# Designing a minibinder for the Spo0A C-terminal domain-containing protein

The target is the sporulation initiation factor Spo0A C-terminal domain-containing protein from Lachnospiraceae.

Target sequence: MVPLSGSDVSAQDIEQLLRTLGASPVYAGFTPAVTALQYVLADQQLLTSLTTRLYPKVAESCEIALPCVERNIRTMIAVIWEKNQFLFQIVVGYRMTARPSVGDFLASLSTFLMYHPAKDWPDYLR

Starting binder: EEEEEEEEARRELEELFEEFADLYIEAKELASSGEPIDPSEFEELLEEAEDALERIFEFAQENGIPGYDSVDFLRWAIRMLERERQ

Folding the sequences together gives this model.
Amino acid sequence: MVPLSGSDVSAQDIEQLLRTLGASPVYAGFTPAVTALQYVLADQQLLTSLTTRLYPKVAESCEIALPCVERNIRTMIAVIWEKNQFLFQIVVGYRMTARPSVGDFLASLSTFLMYHPAKDWPDYLR
Amino acid sequence: EEEEEEEEARRELEELFEEFADLYIEAKELASSGEPIDPSEFEELLEEAEDALERIFEFAQENGIPGYDSVDFLRWAIRMLERERQ
Repeated sequence: MVPLSGSDVSAQDIEQLLRTLGASPVYAGFTPAVTALQYVLADQQLLTSLTTRLYPKVAESCEIALPCVERNIRTMIAVIWEKNQFLFQIVVGYRMTARPSVGDFLASLSTFLMYHPAKDWPDYLR
Repeated sequence: EEEEEEEEARRELEELFEEFADLYIEAKELASSGEPIDPSEFEELLEEAEDALERIFEFAQENGIPGYDSVDFLRWAIRMLERERQ
């Protein structure tokens, strides 16, 4: 199976996925996570350079302090895990024994977004 | 007191989601193995996952828990897995 290009995934698609997992714009990590996923979808190599390359780009785009990027996303992941950990595991397609790191979170969701185009999602997400 | 009942209902709902996740992921691993699979084994896992999903839906409705979006997503996941077989 051939994944979609990262440029075929809109910010709206990412936002809808995060909302399904229990996140929302009220969490400080929401916009940074959407932004991070956009960058990763455009350049997957950023997953191997989170602190040196990805987070600085997110911090600049969101106009927040660099240390806040990872902290805010991690806090949002904790909310998703507390509320919907098994739904998250269904999305990523494997069982997990602990809350994912920011890197694992971004890698797993970017993979889902590339292989499952939003046009095929349930109508209520659209 | 009501707060405790709400938390207990949500915890029980999470256990139902766990049951579904186990069945769904087992079916997904079977479909992704790359080996010929016994169609009846795959269909049995999907049937069990659908039964677990129905229990989730009934529990959420009986307890007035918001979560309809999650149930629709899980139904979609089952349909996607069925299409991957075909």

Nothing here is measured experimentally; all structures and binding effects are computational predictions.

## Mutant 1

Q: In the starting binder, our first reference, I25 on helix 1 rests against target Q89, G93, Y94 and R95, and L74 on helix 3 meets target I90. What is the predicted effect of I25->N/L74->M on binding?

A: Strongly negative. The mutant has no reliable bound structure. Polar asparagine probably suits the I25 patch poorly, though methionine may share the blame.

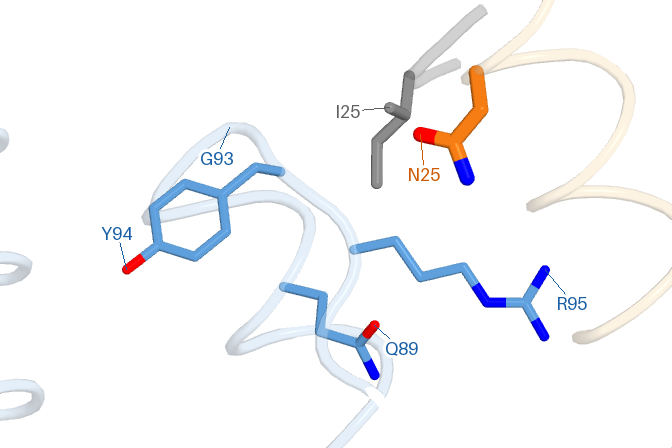
Binder I25->N is shown by target Q89, G93, Y94 and R95, with the old side chain gray, the new one orange and target residues blue. These views use one predicted model apiece and draw its polar contacts as dashes; a bond that most other predictions lack is treated as absent in the text.

## Mutant 2

Q: Binder E18 touches target F86 and forms a salt bridge with R95. Binder F73 contacts target L87, V91 and F112, with a backbone hydrogen bond to Y124, while binder E84 grazes target M1 and H116. True or false: with E18->K/F73->L/E84->K, predicted binding falls below the reference.

A: True, far below. No dependable pose emerges. Lysine at 18 may repel target R95, and leucine offers less nonpolar surface than phenylalanine.

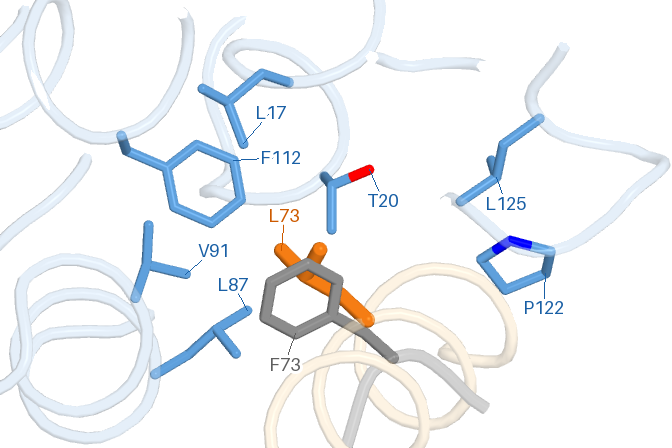
Binder F73->L is shown among target residues including L87, V91 and F112.

## Mutant 3

Q: On binder helix 1, E14 brushes target F86, A21 sits against target F86 and I90, and D22 pairs with target R95. What does E14->Y/A21->R/D22->Q do to the modelled strength of the complex?

A: It weakens it greatly, leaving the binder's placement uncertain. Arginine may be too bulky for alanine's spot, and neutral glutamine cannot keep a salt bridge.

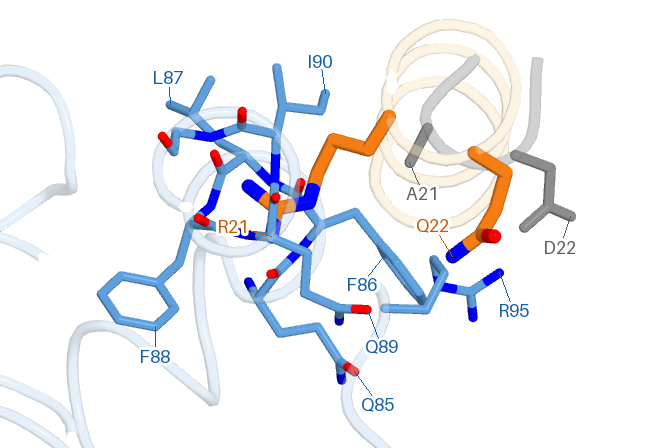
Binder A21->R/D22->Q is overlaid on the reference pose near target F86, I90 and R95.

## Mutant 4

Q: Binder W76 lies against target F112, H116, D120, W121 and P122 and hydrogen-bonds to the D120 backbone; binder E14 only skims target F86. Suppose we introduce E14->H/W76->Y. What happens to binding?

A: Predicted binding decreases sharply, with no trustworthy pose. A smaller ring may leave space that no neighbor fills, but its effect cannot be separated from the histidine's.

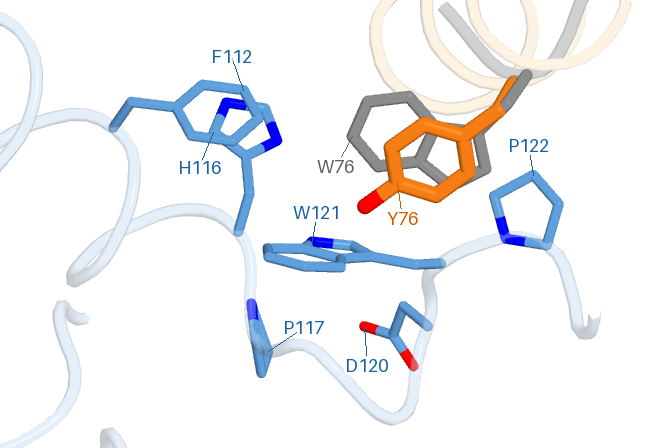
Binder W76->Y appears with target F112, H116, D120, W121 and P122.

## Mutant 5

Q: Binder E18 contacts target F86 and R95, binder A21 meets target F86 and I90, and binder S70 just reaches target L87 and Y124. Should we expect E18->K/A21->V/S70->G to improve the binder?

A: No, expect a steep decline. The complex cannot be modelled with confidence. Charge reversal near target R95, crowding by valine and a helix loosened by glycine are all plausible causes.

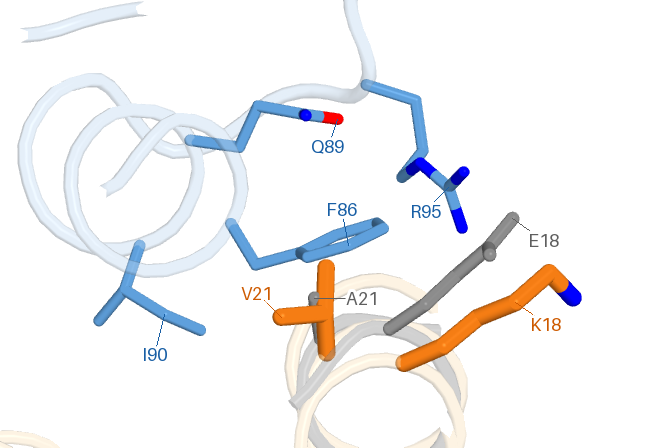
Binder E18->K/A21->V appears beside target F86, Q89, I90 and R95.

## Mutant 6

Q: Binder E18 and D22 both form salt bridges with target R95, and binder F73 covers target L87, V91 and F112. True or false: with E18->K/D22->Y/F73->L, the binder no longer binds as well as the reference.

A: True, it is predicted to bind far less well, and its position is unresolved. Removing both acidic partners of target R95 is a likely contributor.

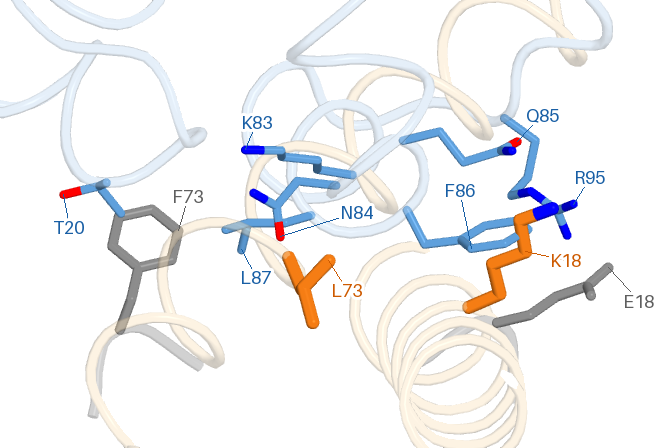
Binder E18->K/F73->L is superimposed on the reference pose near target T20, F86, L87 and R95.

## Mutant 7

Q: Binder D22 pairs with target R95, binder D69 touches target Y124 and shares a backbone hydrogen bond with it, and binder W76 spans target F112 and the H116 loop. What does D22->Y/D69->G/W76->L do to the strength of the complex?

A: It weakens it severely in the prediction. No convincing arrangement appears, perhaps because a salt bridge and a broad aromatic contact go together.

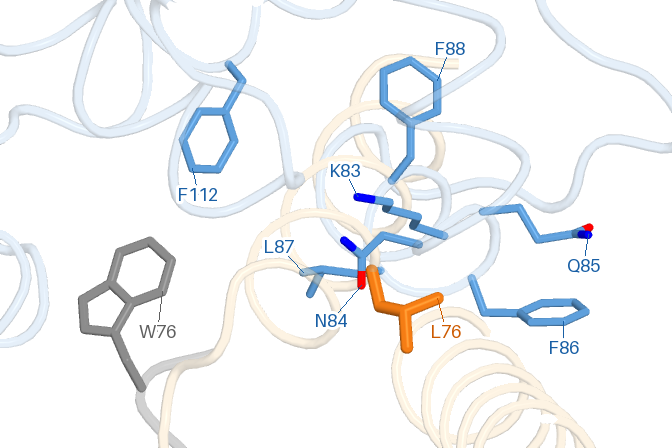
Binder W76->L is laid over the reference pose with target residues including F86, L87 and F112.

## Mutant 8

Q: Binder E14 grazes target F86, binder E18 engages target F86 and R95, and binder F20 leans on target I90. If we make E14->R/E18->Q/F20->N, what happens to binding?

A: Computed binding drops steeply, and the new contacts are uncertain. Asparagine is probably a poor partner for nonpolar target I90, and losing negative charge may reduce attraction to R95.

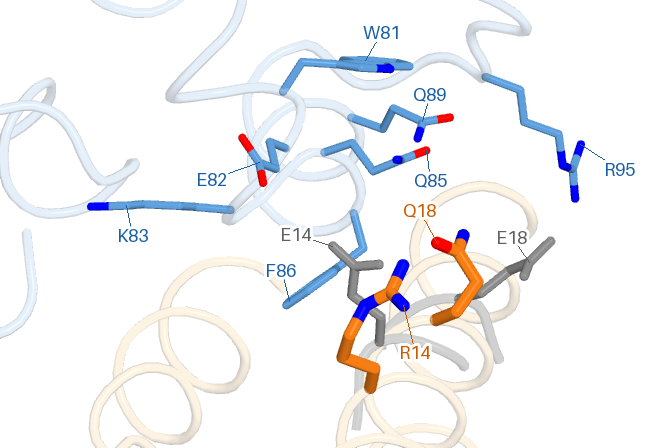
Binder E14->R/E18->Q is shown near target residues including K83, F86 and R95.

## Mutant 9

Q: Binder E14 lies at the edge of target F86, binder A21 touches target F86 and I90, and binder Y24 also meets target I90. Should we expect an improvement from E14->F/A21->F/Y24->F?

A: No, expect a large decline, with no credible pose. Although the patch is hydrophobic, a ring at binder position 21 may hold the helix away from it.

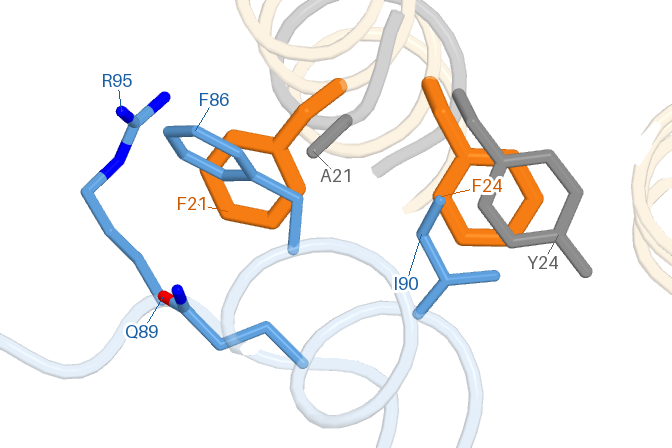
Binder A21->F/Y24->F appears with target F86, Q89, I90 and R95.

## Mutant 10

Q: Binder F17 hardly reaches target F86, and binder S70 makes only glancing contact with target L87 and Y124. If we introduce F17->V/S70->Q, should we expect the binder to improve?

A: Yes, improvement is expected, and this mutant becomes the reference. Binder V17 settles against target F86, though binder A21 loses that contact. Binder Q70 hydrogen-bonds to target N84 and rests on L87. Compact valine may fit more closely while glutamine reaches farther than serine; either could account for the gain.

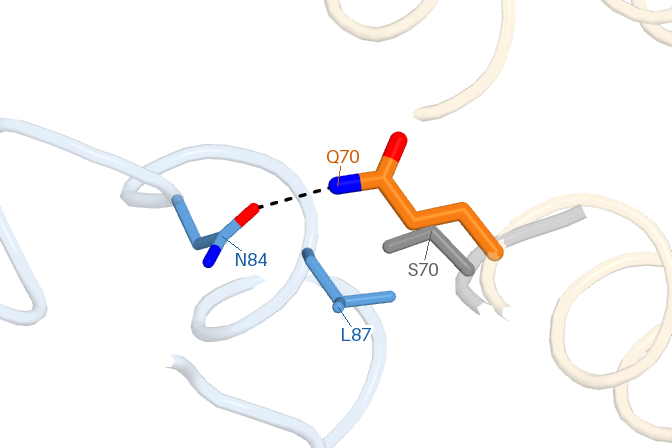
Binder S70->Q is shown beside target N84 and L87.

## Mutant 11

Q: Binder Y24 contacts target I90, which binder A77 only brushes, and binder W76 covers target F112 and the H116 loop. What is the predicted effect of Y24->F/W76->Y/A77->L on binding?

A: Positive. All three substitutions join the reference. Binder F24 stays on target I90. Binder Y76 hydrogen-bonds to target H116 and keeps the loop packing, but gives up target F112 and the bond to D120. Binder L77 now covers target F112. Elsewhere, binder D72 and M80 gain target P122 and H116 respectively, while binder F73 leaves target L87.

Leucine may fill the space tryptophan vacates, which would explain why tyrosine fares better here than in mutant 4, although other residues also differ.

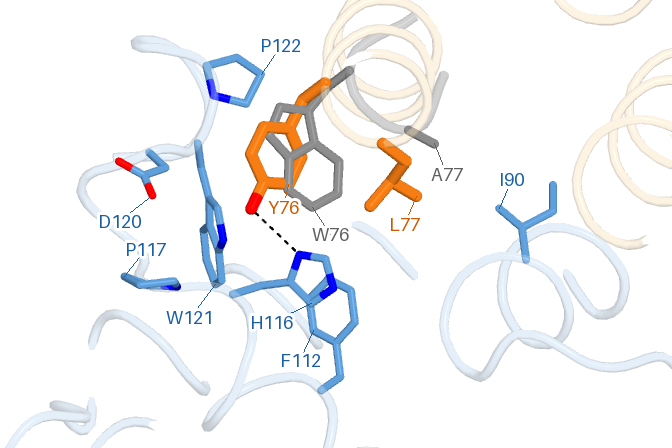
Binder W76->Y/A77->L appears among target I90, F112, H116, D120, W121 and P122.

## Mutant 12

Q: Binder E8 has no lasting contact with the target, and binder D22 forms a salt bridge with target R95. True or false: with E8->A/D22->E, the binder falls short of the reference.

A: False; it is predicted to bind about as well, and the reference stays. Binder A8 makes no consistent contact either, and E22 keeps the bridge to target R95, suggesting that either acid serves.

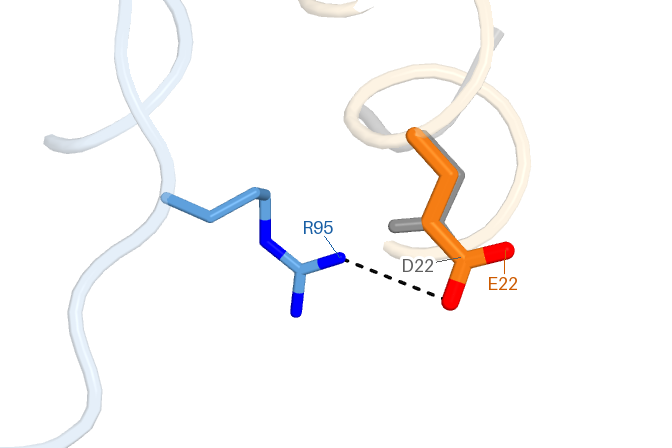
Binder D22->E is shown next to target R95.

## Mutant 13

Q: Binder F20 rests on target I90, binder D22 pairs with target R95, and binder E26 has no regular partner. What does F20->M/D22->E/E26->D do to the modelled strength of the complex?

A: It strengthens it, giving a new reference. Binder M20 keeps the contact with target I90. Target R95 now has a backbone hydrogen bond with binder E22 and salt bridges with binder D26 and E29, losing its bridge to binder E18. Binder F73 gains target L17, and binder L77 gains target V91.

Since D22->E makes little difference in mutant 12, the gain probably involves flexible methionine, the rearranged cluster of acids, or both.

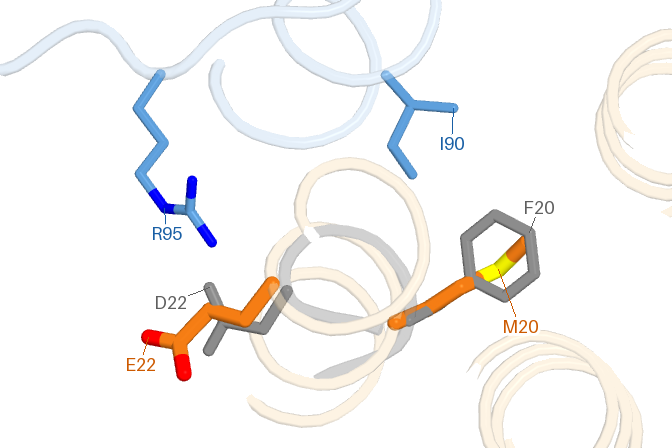
Binder F20->M/D22->E appears with target I90 and R95.

## Mutant 14

Q: Binder L74 contacts target L87 and I90, binder Y76 lies along the target loop and hydrogen-bonds to its H116, and binder L77 meets target V91 and F112. Suppose we introduce L74->F/Y76->F/L77->I. What happens to binding?

A: Predicted binding decreases greatly, and no reliable pose remains. Phenylalanine lacks tyrosine's hydrogen-bonding hydroxyl, and reshaping both leucines may spoil a close fit.

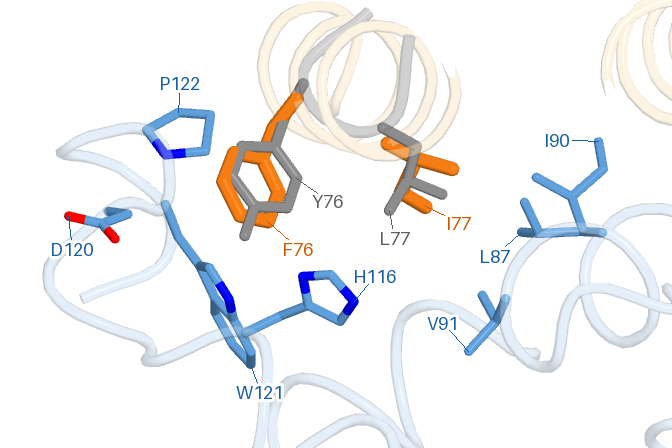
Binder Y76->F/L77->I is shown among target residues including I90, V91, H116 and W121.

## Mutant 15

Q: Binder K28 lies against target G93, and binder L74 against target L87 and I90. Should we expect K28->G/L74->I to improve the binder?

A: No, expect a major decline. Binder I74 retains both partners, but G28 loses touch with the target, and binder E22 loses its backbone hydrogen bond with target R95. Glycine may both remove packing and loosen helix 1, though a cost from isoleucine remains possible.

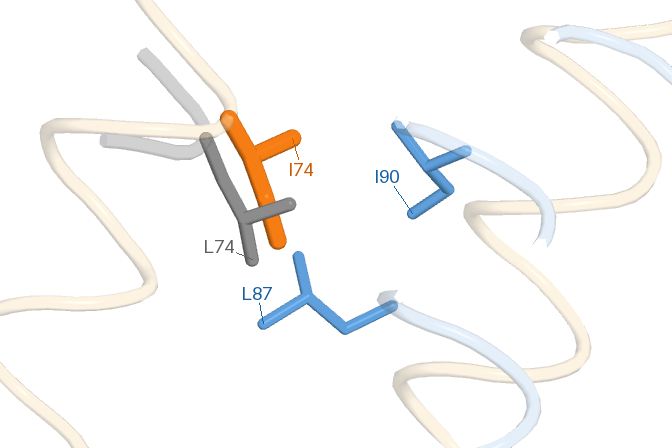
Binder L74->I appears beside target L87 and I90.

## Mutant 16

Q: Binder D72 touches target P122, and binder F73 now sits among target L17, T20, F112 and W121. What is the predicted effect of D72->A/F73->L on binding?

A: Neutral, so the reference is unchanged. Binder L73 keeps only target T20, but binder A72 contacts target P122, Y124 and L125, and binder D69 also gains target L125. The added packing may offset the loss of the ring.

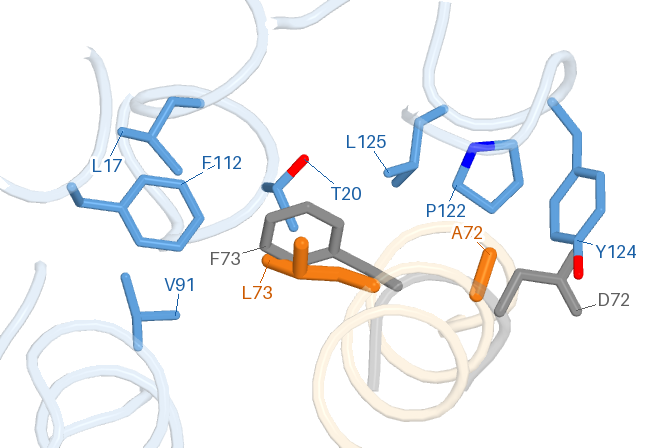
Binder D72->A/F73->L is shown with target L17, T20, F112, P122, Y124 and L125.

## Mutant 17

Q: Binder F24 meets target I90, binder I25 fits against target Q89 and G93 through R95, and binder F73 contacts target L17, T20, F112 and W121. True or false: with F24->W/I25->N/F73->M, the binder no longer matches the reference.

A: True, predicted binding is much weaker, with no clear placement. I25->N also appears in mutant 1, suggesting a need for nonpolar packing there, but neither mutant tests it alone.

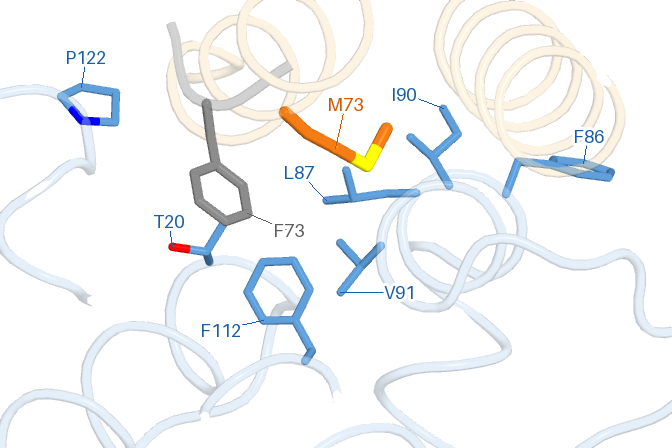
Binder F73->M is overlaid on the reference pose near target T20, L87, V91 and F112.

## Mutant 18

Q: Binder K28 touches target G93. Binder Q70 rests on target L87 and, in this reference, hydrogen-bonds to the backbone of target T20. What does K28->Q/Q70->N do to the computed strength of the complex?

A: It weakens it drastically, leaving the pose in doubt. Asparagine may be too short for the hydrogen bond, and glutamine may not replace the packing of lysine's long chain.

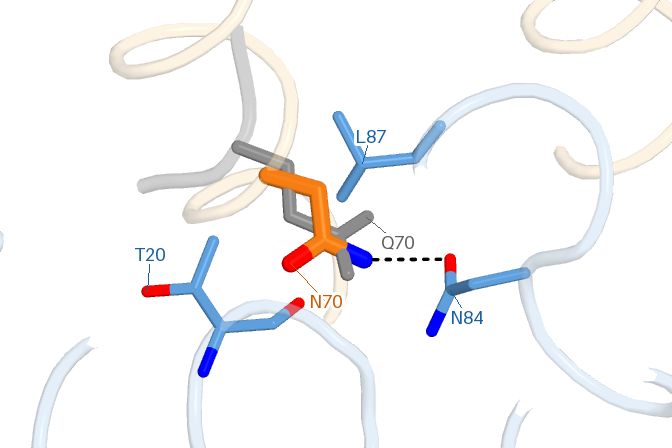
Binder Q70->N appears with target T20, N84 and L87.

## Mutant 19

Q: Binder F24 leans on target I90, and binder K28 on target G93. If we make F24->T/K28->S, what happens to binding?

A: Predicted binding falls sharply, and no dependable complex emerges. Two short polar side chains probably leave this stretch of helix 1 with too little contact.

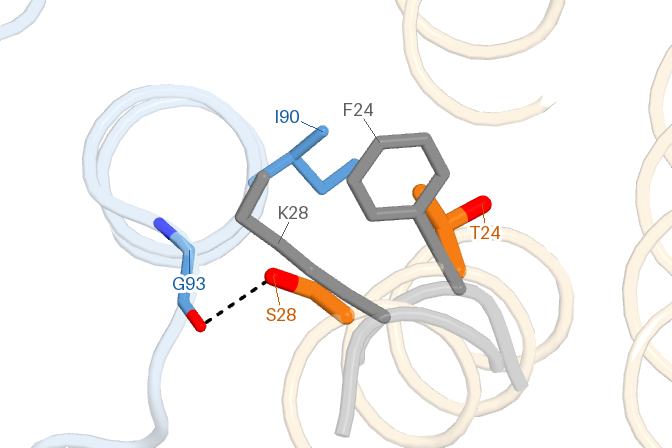
Binder F24->T/K28->S is shown beside target I90 and G93.

## What this target wants from a binder

The best design is mutant 13, predicted to bind far better than the start. It carries F17->V/F20->M/D22->E/Y24->F/E26->D/S70->Q/W76->Y/A77->L.

Final binder: EEEEEEEEARRELEELVEEMAELFIDAKELASSGEPIDPSEFEELLEEAEDALERIFEFAQENGIPGYDQVDFLRYLIRMLERERQ

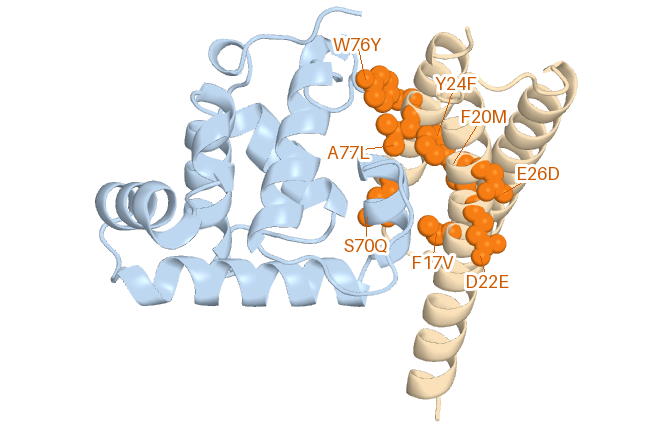
The final complex shows the target in pale blue and the binder in pale orange, with side chains that differ from the start as orange spheres.

On binder helix 1, the predictions favor a nonpolar face of V17, M20, a small A21 and F24 over target F86 and I90, with binder I25 and K28 against the target's G93 loop. They also favor acids around target R95, supplied by binder E22, D26 and E29.

On binder helix 3, they favor a long polar Q70, hydrophobic F73, and leucines at 74 and 77 against target L87, I90, V91 and F112. Binder Y76, accompanied by L77, provides a ring and a hydrogen bond for target H116. Leucine is tolerated at binder position 73 alongside alanine at 72.

The predictions disfavor binders with larger residues at 21, short polar ones at 20, 24 or 25, shortened side chains at 28 or 70, or acids removed near target R95. Every mutant combines substitutions, so these preferences for single positions remain inferences.